Designing a minibinder against a Panacea domain-containing protein

This site asks a binder to cover a greasy, aromatic patch while also accommodating the charges around it. The target is a Panacea domain-containing protein from the Terrabacteria group, and its mostly helical site sets tryptophan, phenylalanine and alanine beside acidic side chains and lysines. All structures and outcomes here come from computation, and none from experiment.

Target sequence: MHSVLNVARYVVEHCPDLTAMKLEKLVYYCQSWALVWDGKPLFKEDFEAWANGPVCPALYKTHIHQFSISNDFLKDYQGDFDEDELETMNAVIKFYGNKNAIYLSELTHKERPWKETRGDLPLGSRSNKVIPELLMQDYYGGL

Starting binder sequence: MDIEELLDYFKERLDGASEQSVFPIFIMVWKNFKKNSSGSSRKEFLEMLLEILEQNPSSASLAADFKDIFSVYLKKR

The two are predicted to dock like this:
């Protein structure tokens, strides 16, 4: 079991031109697809249904004052991933990594895990409700 | 699933699928192959998947992405 920071470091190493918002979304999709394809999470830290899409508070704390993410961000958090975990993260990065942060944020707003966790909350309102892993696995596995 | 069943499943799921659906189906089929088909050639199976993908007009453009992702297996002779 890795840390969200290990996965974030992997994303930083393999995606140029990251914003903090794009990093959060790519890490979210890494976890979501690991649940579906590998039947297990990459890490235990939770995502919350924030106004601009899923955010992991443990990761957020590391970039709270940054808009752009430098190449050396979290460089001491390199993980020892197995073959299946590497394949999962590489696939997520390839498929989503060419999308900008606004596109990814809007995509998560259309998907059940974020939408159902928000419930009837007004658009743009603050929320710290946790997005259930079972909801992520069920939604993305049903695509 | 055995190899033949996985290939038939992949073909069935690709029929009418969008690029957004094709991407996760490819990975799921690949991961199932690895779990259940030890001893079979990974390169040969990937080549069969890519051929099926390239023959489907709605998904043919994704073949380059998957060749990049799986280049370590495809370079073996």
């Amino acid at each position: 079991m890795h840390s969200v920071l290990n996965v974030a470091r992997y994303v930083v190493e393999h995606c140029p031109d990251l914003t903090a918002m794009k990093l959060e979304k790519l890490v979210y999709y890494c976890q979501s697809w690991a649940l579906v394809w590998d039947g297990k999470p990459l890490f235990k830290e939770d995502f919350e249904a924030w106004a601009n899409g899923p955010v992991c508070p443990a990761l957020y704390k590391t970039h709270i004052h940054q808009f752009s993410i430098s190449n050396d961000f979290l460089k001491d958090y390199q993980g020892d991933f197995d073959e299946d975990e590497l394949e999962t993260m590489n696939a997520v990065i390839k498929f989503y990594g060419n999308k900008n942060a606004i596109y990814l944020s809007e995509l998560t707003h259309k998907e059940r895990p974020w939408k159902e966790t928000r419930g009837d909350l007004p658009l743009g309102s603050r929320s710290n409700k946790v997005i259930p892993e079972l909801l992520m696995q069920d939604y993305y596995g049903g695509l | 699933m055995d190899i033949e069943e996985l290939l038939d499943y992949f073909k069935e799921r690709l029929d009418g699928a969008s690029e957004q659906s094709v991407f996760p189906i490819f990975i799921m089929v690949w991961k199932n192959f690895k779990k259940n088909s030890s001893g079979s050639s990974r390169k040969e199976f990937l080549e069969m998947l890519l051929e099926i993908l390239e023959q489907n007009p709605s998904s043919a453009s994704l073949a380059a992405d998957f060749k990049d992702i799986f280049s370590v297996y495809l370079k073996k002779r």

The 77-residue binder engages mainly through helices 2 and 4. On helix 2, Phe23, Pro24 and Ile27 together cover target Trp33, Trp37, Ala91 and Phe95, while Lys31 and Lys34 meet target Asp38, Glu83, Asp84 and Glu87. Helix 4 runs past target Glu87, Ala91 and Lys94. Each variant is made from the best design so far and compared with it.

The first variant is R13M+F23Y. Binder Arg13, in helix 1, hydrogen-bonds to the backbone of target Leu143, and Phe23 rests against target Ala91 and Phe95. The modelled interaction gets weaker, so the starting design stays. Met13 has no lasting contact, Tyr23 keeps only Phe95, and the backbone hydrogen bond from binder Pro24 to target Trp37 disappears. The added hydroxyl may fit poorly in a nonpolar spot, though losing the arginine could also matter.

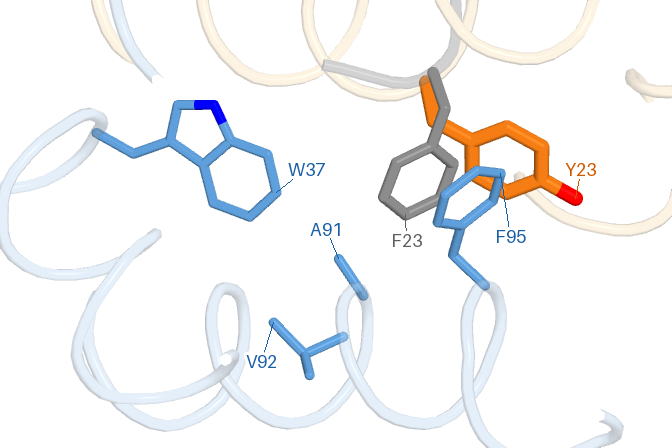
F23Y near target Trp37, Ala91, Val92 and Phe95, with the old side chain gray, the new one orange and target residues blue. The close-ups each come from a single predicted structure, whose polar contacts are dashed; some don't hold up in repeat predictions, and the text doesn't count them.

In E19F+D68Y, the replaced residues are Glu19 of helix 2, which grazes target Phe95, and Asp68 of helix 4, which forms a salt bridge with target Lys94. The variant ranks far lower and is dropped. It cannot be placed reliably on the target, so contacts offer no explanation, although tyrosine cannot reproduce the charge pairing.

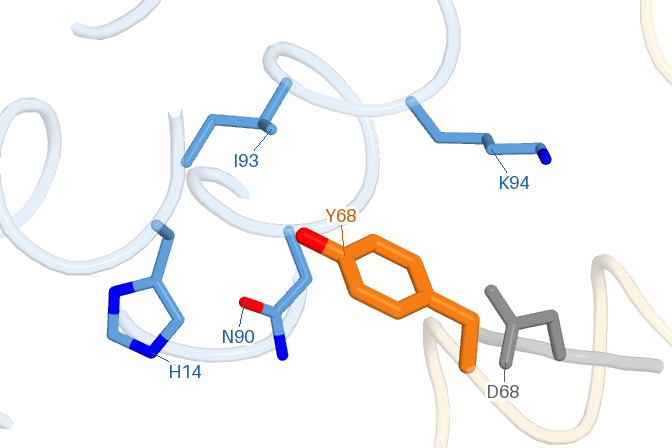
D68Y with target His14, Asn90, Ile93 and Lys94.

I27M+I69F replaces two isoleucines: Ile27 touches target Trp37 and Ala91, and Ile69, in helix 4, touches target Ala91 and Lys94. The pair is expected to enhance affinity, and both changes are carried forward. Those contacts survive, while Met27 adds target Glu87 and Phe69 adds Glu87, Asn90 and Phe95. A longer flexible chain and a broad ring plausibly fill the space around the small Ala91 better, though their separate shares are unknown.

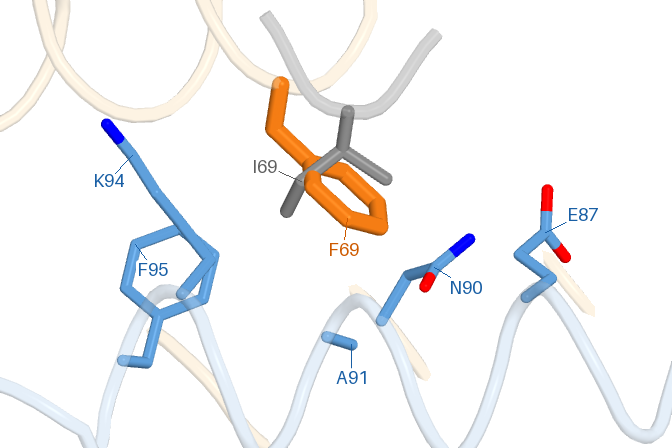
I69F with target Glu87, Asn90, Ala91, Lys94 and Phe95.

Next comes D65N+F66N in helix 4. Both original residues lie against target Phe95, and Asp65 also pairs with target Lys94. This is predicted to be very harmful and is discarded. Asn65 holds no contact, Asn66 meets Lys94 instead of Phe95, and binder Phe23 loses target Trp37 and Tyr96. Removing a charge and a ring together seems to unsettle the neighboring helix too.

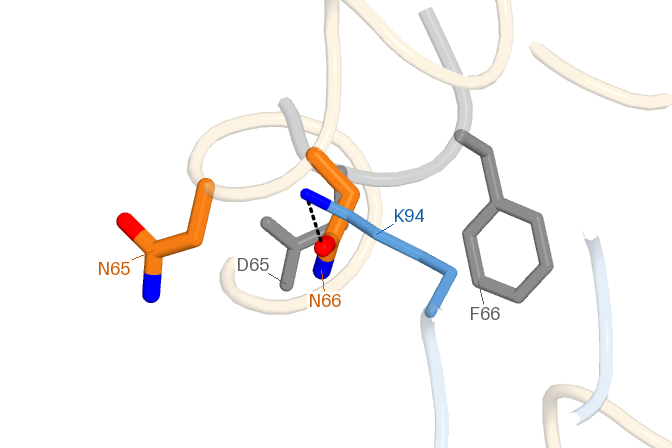
D65N+F66N near target Lys94, with the old binder laid onto the new pose.

K35A+Y73A shortens Lys35 of helix 2, which hydrogen-bonds to the backbone of target Trp37, and Tyr73 of helix 4, which hydrogen-bonds to target Glu83. The ranking hardly moves, and the variant is not adopted. Neither alanine engages the target, suggesting that these bonds add little, perhaps because water can replace them.

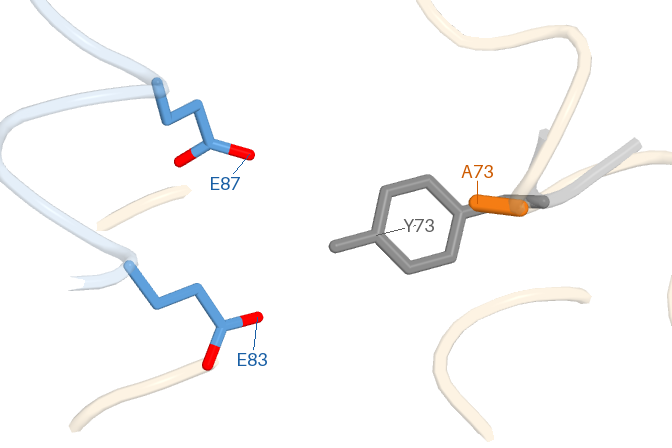
Y73A with target Glu83 and Glu87.

K34E+F69I alters Lys34, which bridges to target Asp84 and Glu87, and Phe69, which stretches along the target helix from Glu87 to Phe95. The modelled interaction gets much weaker, and neither change is kept. Glu34 puts negative charge beside target Glu83, Asp84 and Glu87, while Ile69 reaches only Ala91 and Lys94. Repulsion and thinner packing probably both contribute.

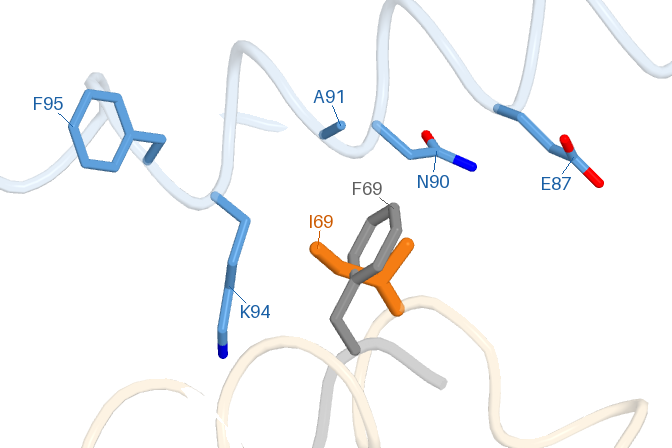
F69I beside target Glu87, Asn90, Ala91, Lys94 and Phe95.

Q20D+F23V+K34D falls entirely in helix 2. Gln20 brushes target Tyr103 and Leu107, Phe23 sits among target Trp37, Ala91, Phe95 and Tyr96, and Lys34 pairs with target Asp84 and Glu87. The variant ranks far lower and is set aside. No dependable binding arrangement emerges, so underfilling of the aromatic patch and repulsion between acids remain only plausible causes.

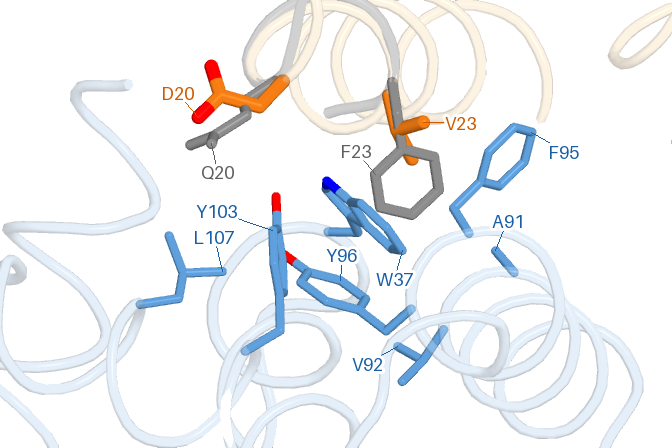
F23V+Q20D laid onto the earlier design's pose, with target residues including Trp37, Phe95, Tyr96 and Tyr103.

Q20W+D65E+F69Q again changes the lightly engaged Gln20, together with Asp65, which touches target Lys94 and Phe95, and Phe69, which covers target Ala91 and its neighbors. The combination is expected to reduce affinity and is not retained. Trp20 lies against target Phe95, Lys99 and Tyr103, but Glu65 lacks the Lys94 salt bridge, and Gln69 manages only Ala91 and a hydrogen bond to the backbone of target Glu87. The losses on helix 4 may outweigh whatever the tryptophan adds.

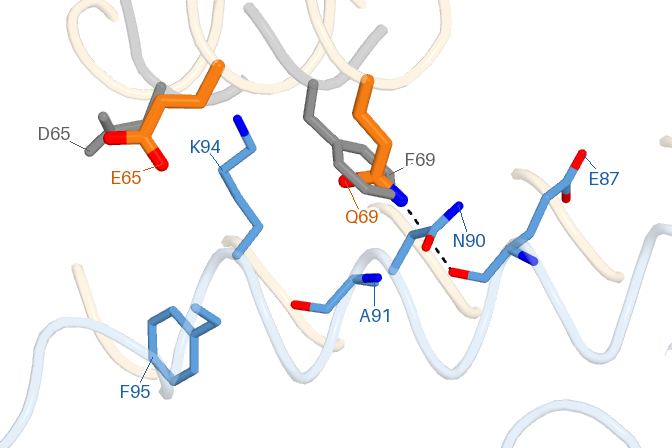
F69Q+D65E with target Glu87, Asn90, Ala91, Lys94 and Phe95.

With F23Q+M28F+D68Y, the changes reach Phe23 on the target's aromatic patch, Met28 of helix 2 against target Trp37, and Asp68 paired with target Lys94. The predicted effect is strongly harmful, so the best design so far stands. Gln23 retains only target Phe95, Phe28 scarcely reaches Trp37, and Tyr68 finds no partner. A polar amide probably covers the patch poorly, but each of these positions loses contact.

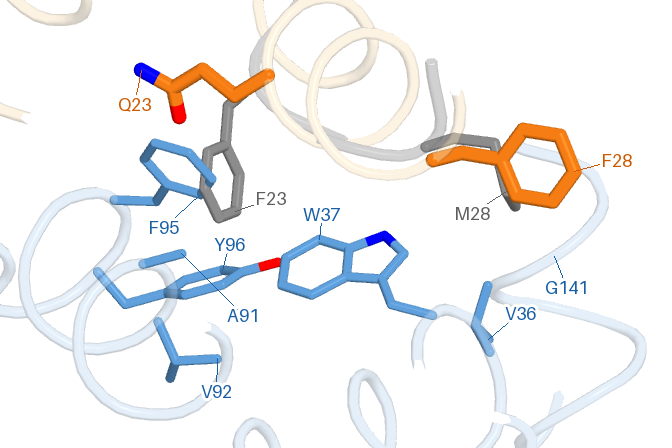
F23Q+M28F with target residues including Trp37, Ala91, Phe95 and Tyr96.

P24G+L50I changes Pro24, now resting on target Trp33, and Leu50 of helix 3, which has no regular target contact. The modelled interaction gets stronger, making this the best design so far. The Gly24 backbone hydrogen-bonds to target Trp37, binder Glu19 and Gln20 settle against target Phe95, and Gln20 hydrogen-bonds to target Tyr96. Removing the proline ring may let helix 2 seat more closely. Ile50 stays off the target but could act through the fold.

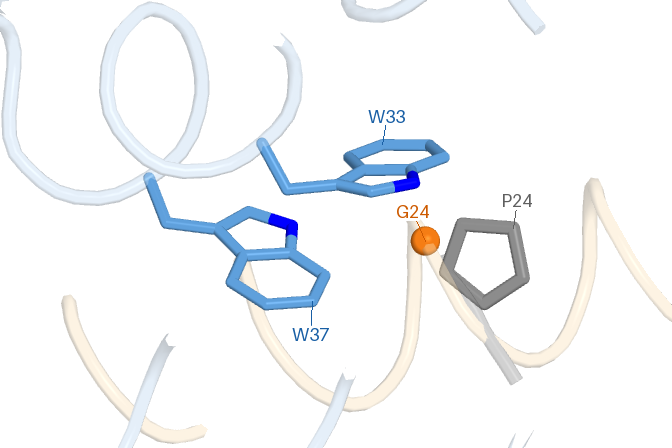
P24G with target Trp33 and Trp37.

F23M+F69W exchanges two rings. Phe23 currently contacts target Trp33, Trp37, Ala91, Phe95 and Tyr96, and Phe69 contacts target Glu87, Asn90, Ala91 and Lys94. This variant ranks lower, and both phenylalanines stay. Met23 keeps the aromatic partners and Trp69 touches Lys94 and Phe95, but neither reaches Ala91. Shape therefore seems to matter as well as hydrophobicity.

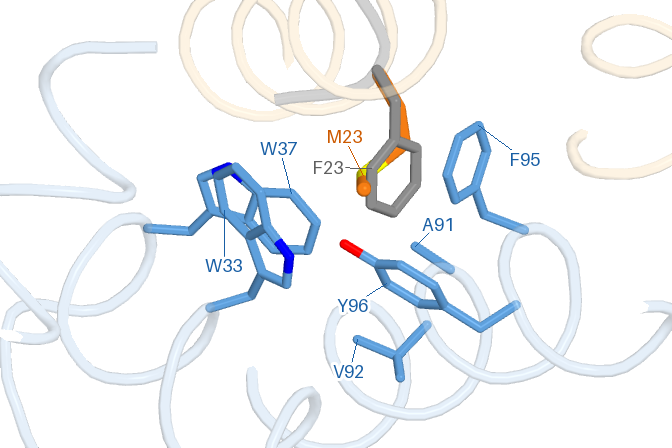
F23M among target Trp33, Trp37, Ala91, Val92, Phe95 and Tyr96.

In M28A+G39P+D68E, Met28 by now only skims target Trp37, Gly39 of helix 3 is off the interface, and Asp68 pairs with target Lys94. The changes are predicted to be harmless but bring no gain, and are left behind. Ala28 still skims Trp37 and Glu68 keeps the salt bridge, so either acid appears to serve at position 68.

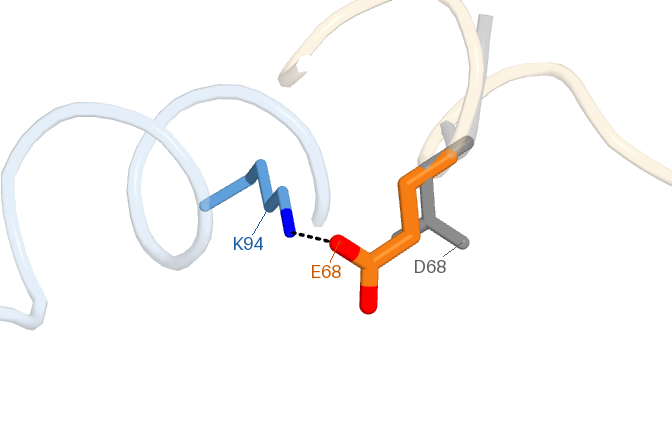
D68E beside target Lys94.

M27A+D65N replaces Met27, which spans target Trp37, Glu87 and Ala91, and Asp65, which leans on target Lys94. It is expected to reduce affinity sharply and is dropped. Ala27 reaches only Trp37, Asn65 hardly meets Lys94, and binder Lys31 loses its packing against target Asp38 and Glu87. A gap in the middle of the interface is a likely cause, though D65N may share the responsibility.

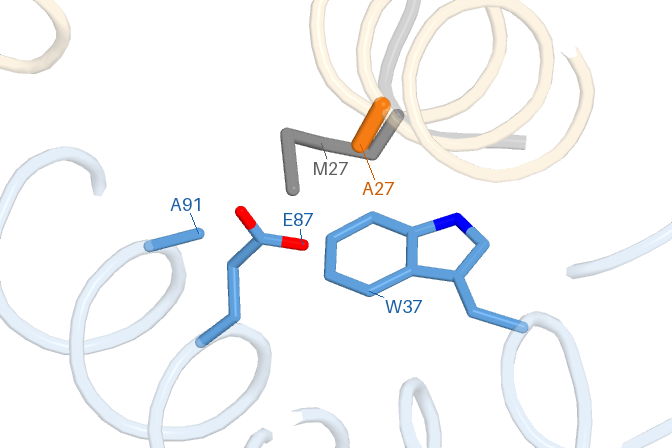
M27A with target Trp37, Glu87 and Ala91.

S21A+Q55S involves Ser21 of helix 2, which touches target Leu143 and hydrogen-bonds to its backbone, and Gln55 of helix 3, which has no target partner. The modelled interaction is about as strong as before, and neither change is kept. Ala21 still touches Leu143 and Ser55 remains unengaged, so the serine's hydrogen bond looks dispensable.

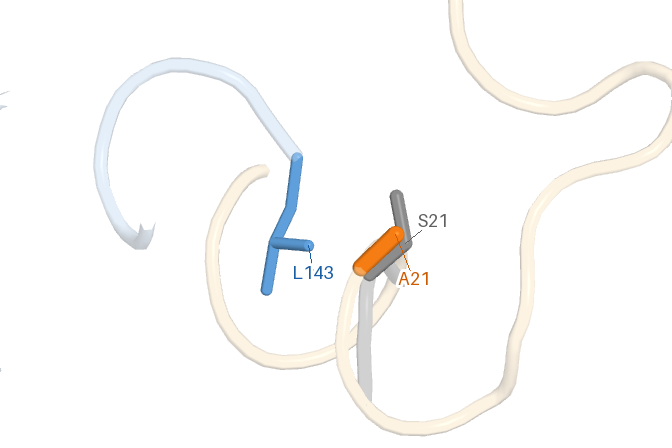
S21A beside target Leu143.

G24R+D65N+Y73F alters Gly24, whose backbone bonds to target Trp37, Asp65 against target Lys94, and Tyr73, now in faint contact with target Glu83 and Glu87. The variant ranks lower and is discarded. Arg24 keeps the backbone bond and adds target Trp33, Val36, Gly141 and Leu143, yet binder Gln20, Ser21 and Lys31 each lose some packing. Asn65 only grazes Lys94, and Phe73 is unengaged. The bulky arginine may nudge helix 2 out of place, but D65N again confounds the reading.

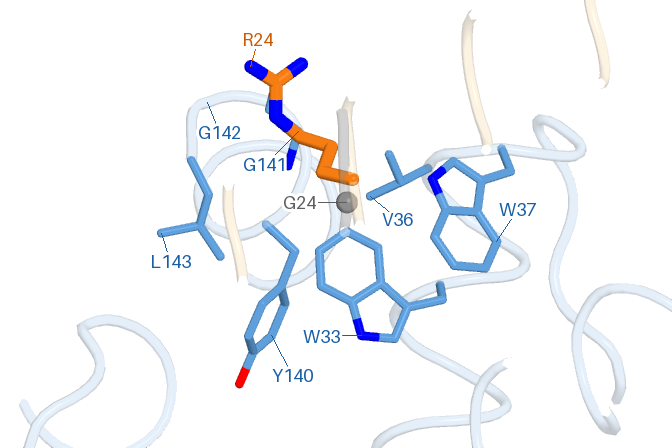
G24R with target residues including Trp33, Val36, Trp37, Gly141 and Leu143.

D2T+E12R changes Asp2 in the binder's opening loop and Glu12 in helix 1, neither in sustained contact with the target. Predicted affinity is essentially unchanged, and the variant is not adopted. The new residues also stay clear of the target, so a more positive charge here seems to offer little.

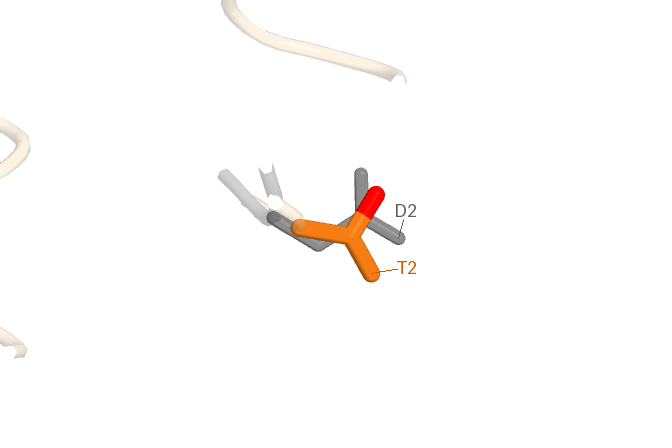
D2T, with no target residue near enough to draw.

M28A+V29L+D65M combines changes at Met28, which skims target Trp37, its helix 2 neighbor Val29, which has no target partner, and Asp65, which touches target Lys94. The set is predicted to be helpful and is carried forward. Met65 lies against both Lys94 and target Phe95, and binder Asp68 gains packing on Lys94, although binder Phe23 and Phe69 give up target Tyr96 and Glu87, respectively. Methionine plausibly suits the lysine's hydrocarbon stem and the adjacent ring. Ala28 and Leu29 add no contacts, but an effect through the helix cannot be excluded.

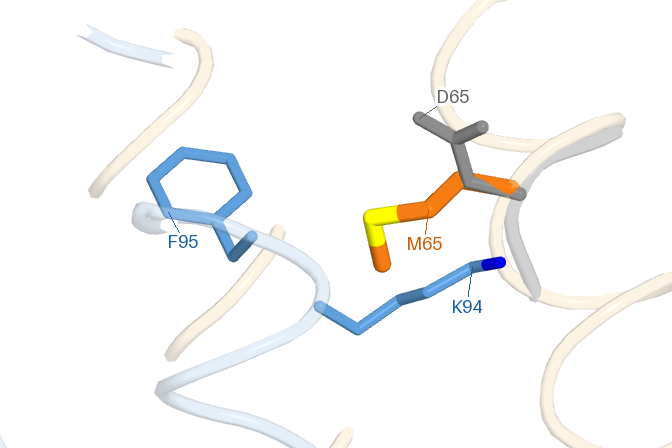
D65M with target Lys94 and Phe95.

S21A+R77N revisits Ser21, still hydrogen-bonded to target Leu143, along with the binder's terminal Arg77, which is off the interface. The variant ranks about level with the best design so far, which stays. Ala21 again keeps its packing without the bond, and Asn77 makes no lasting contact, supporting the idea that this hydroxyl is optional.

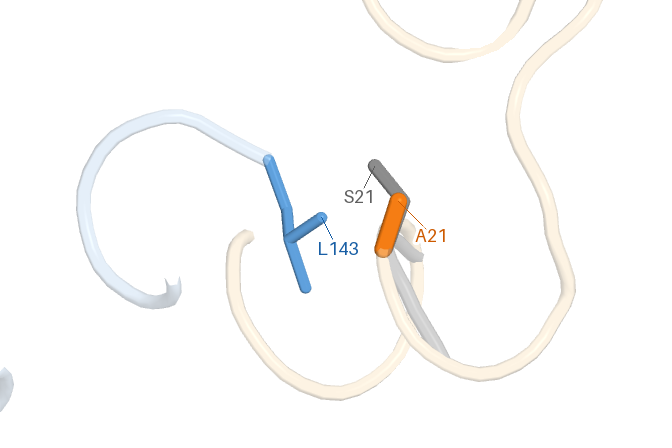
S21A next to target Leu143.

M1R+D15A changes two binder loop residues, Met1 and Asp15, that have no consistent target contact. The predicted effect is neutral, and neither change is taken up. Arg1 and Ala15 are equally unengaged, which probably explains the indifference.

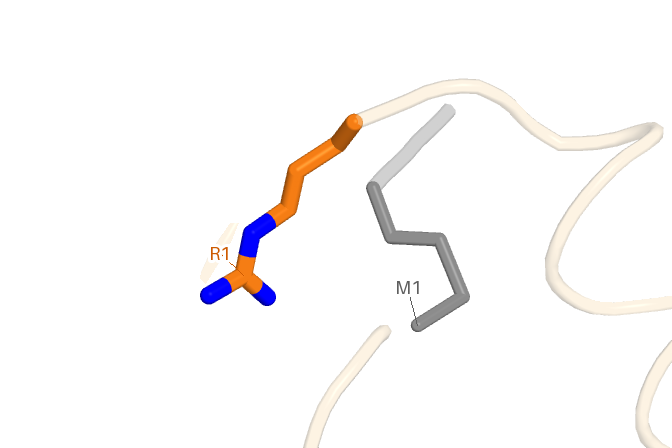
M1R, with no target residue within drawing range.

The best design overall carries P24G+I27M+M28A+V29L+L50I+D65M+I69F. It ranks far higher than the starting design, and its interface is predicted with confidence.

Final binder sequence: MDIEELLDYFKERLDGASEQSVFGIFMALWKNFKKNSSGSSRKEFLEMLIEILEQNPSSASLAAMFKDFFSVYLKKR

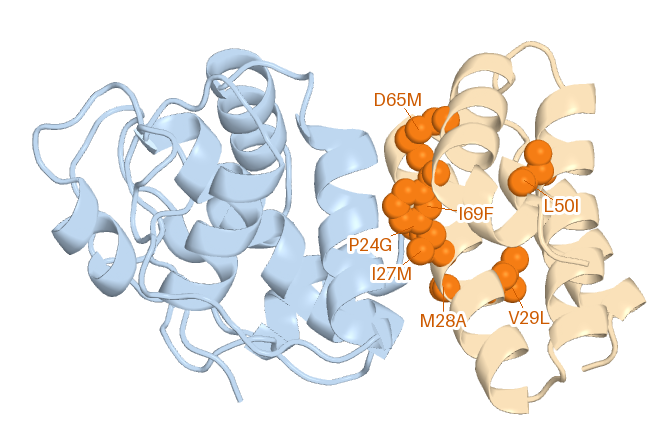
The whole final complex, with the target pale blue, the binder pale orange and side chains that differ from the start as orange spheres.

The predictions favor a closely fitted nonpolar center over target Trp33, Trp37, Ala91 and Phe95. On the binder, that means phenylalanine at 23 and 69 and methionine at 27, all converging on Ala91, with methionine at 65 across target Lys94 and Phe95. Glycine is favored at binder position 24, where the backbone hydrogen-bonds to target Trp37. Around this center, the favored design matches the target's polar groups: binder Lys31 and Lys34 face target Asp38, Asp84 and Glu87, an acid at binder position 68 pairs with target Lys94, and binder Gln20 hydrogen-bonds to target Tyr96 and Glu111.

Because the changes come in groups, the cautions about single binder positions are inferences. The predictions disfavor variants with an acid at 34, a smaller or more polar residue at 23, alanine at 27, arginine at 24, asparagine at 65, tyrosine at 68, or isoleucine, glutamine or tryptophan at 69. They are largely indifferent to the hydrogen bonds from binder positions 21, 35 and 73 and to the loop changes tried. What they favor is a snug hydrophobic core bordered by complementary charges.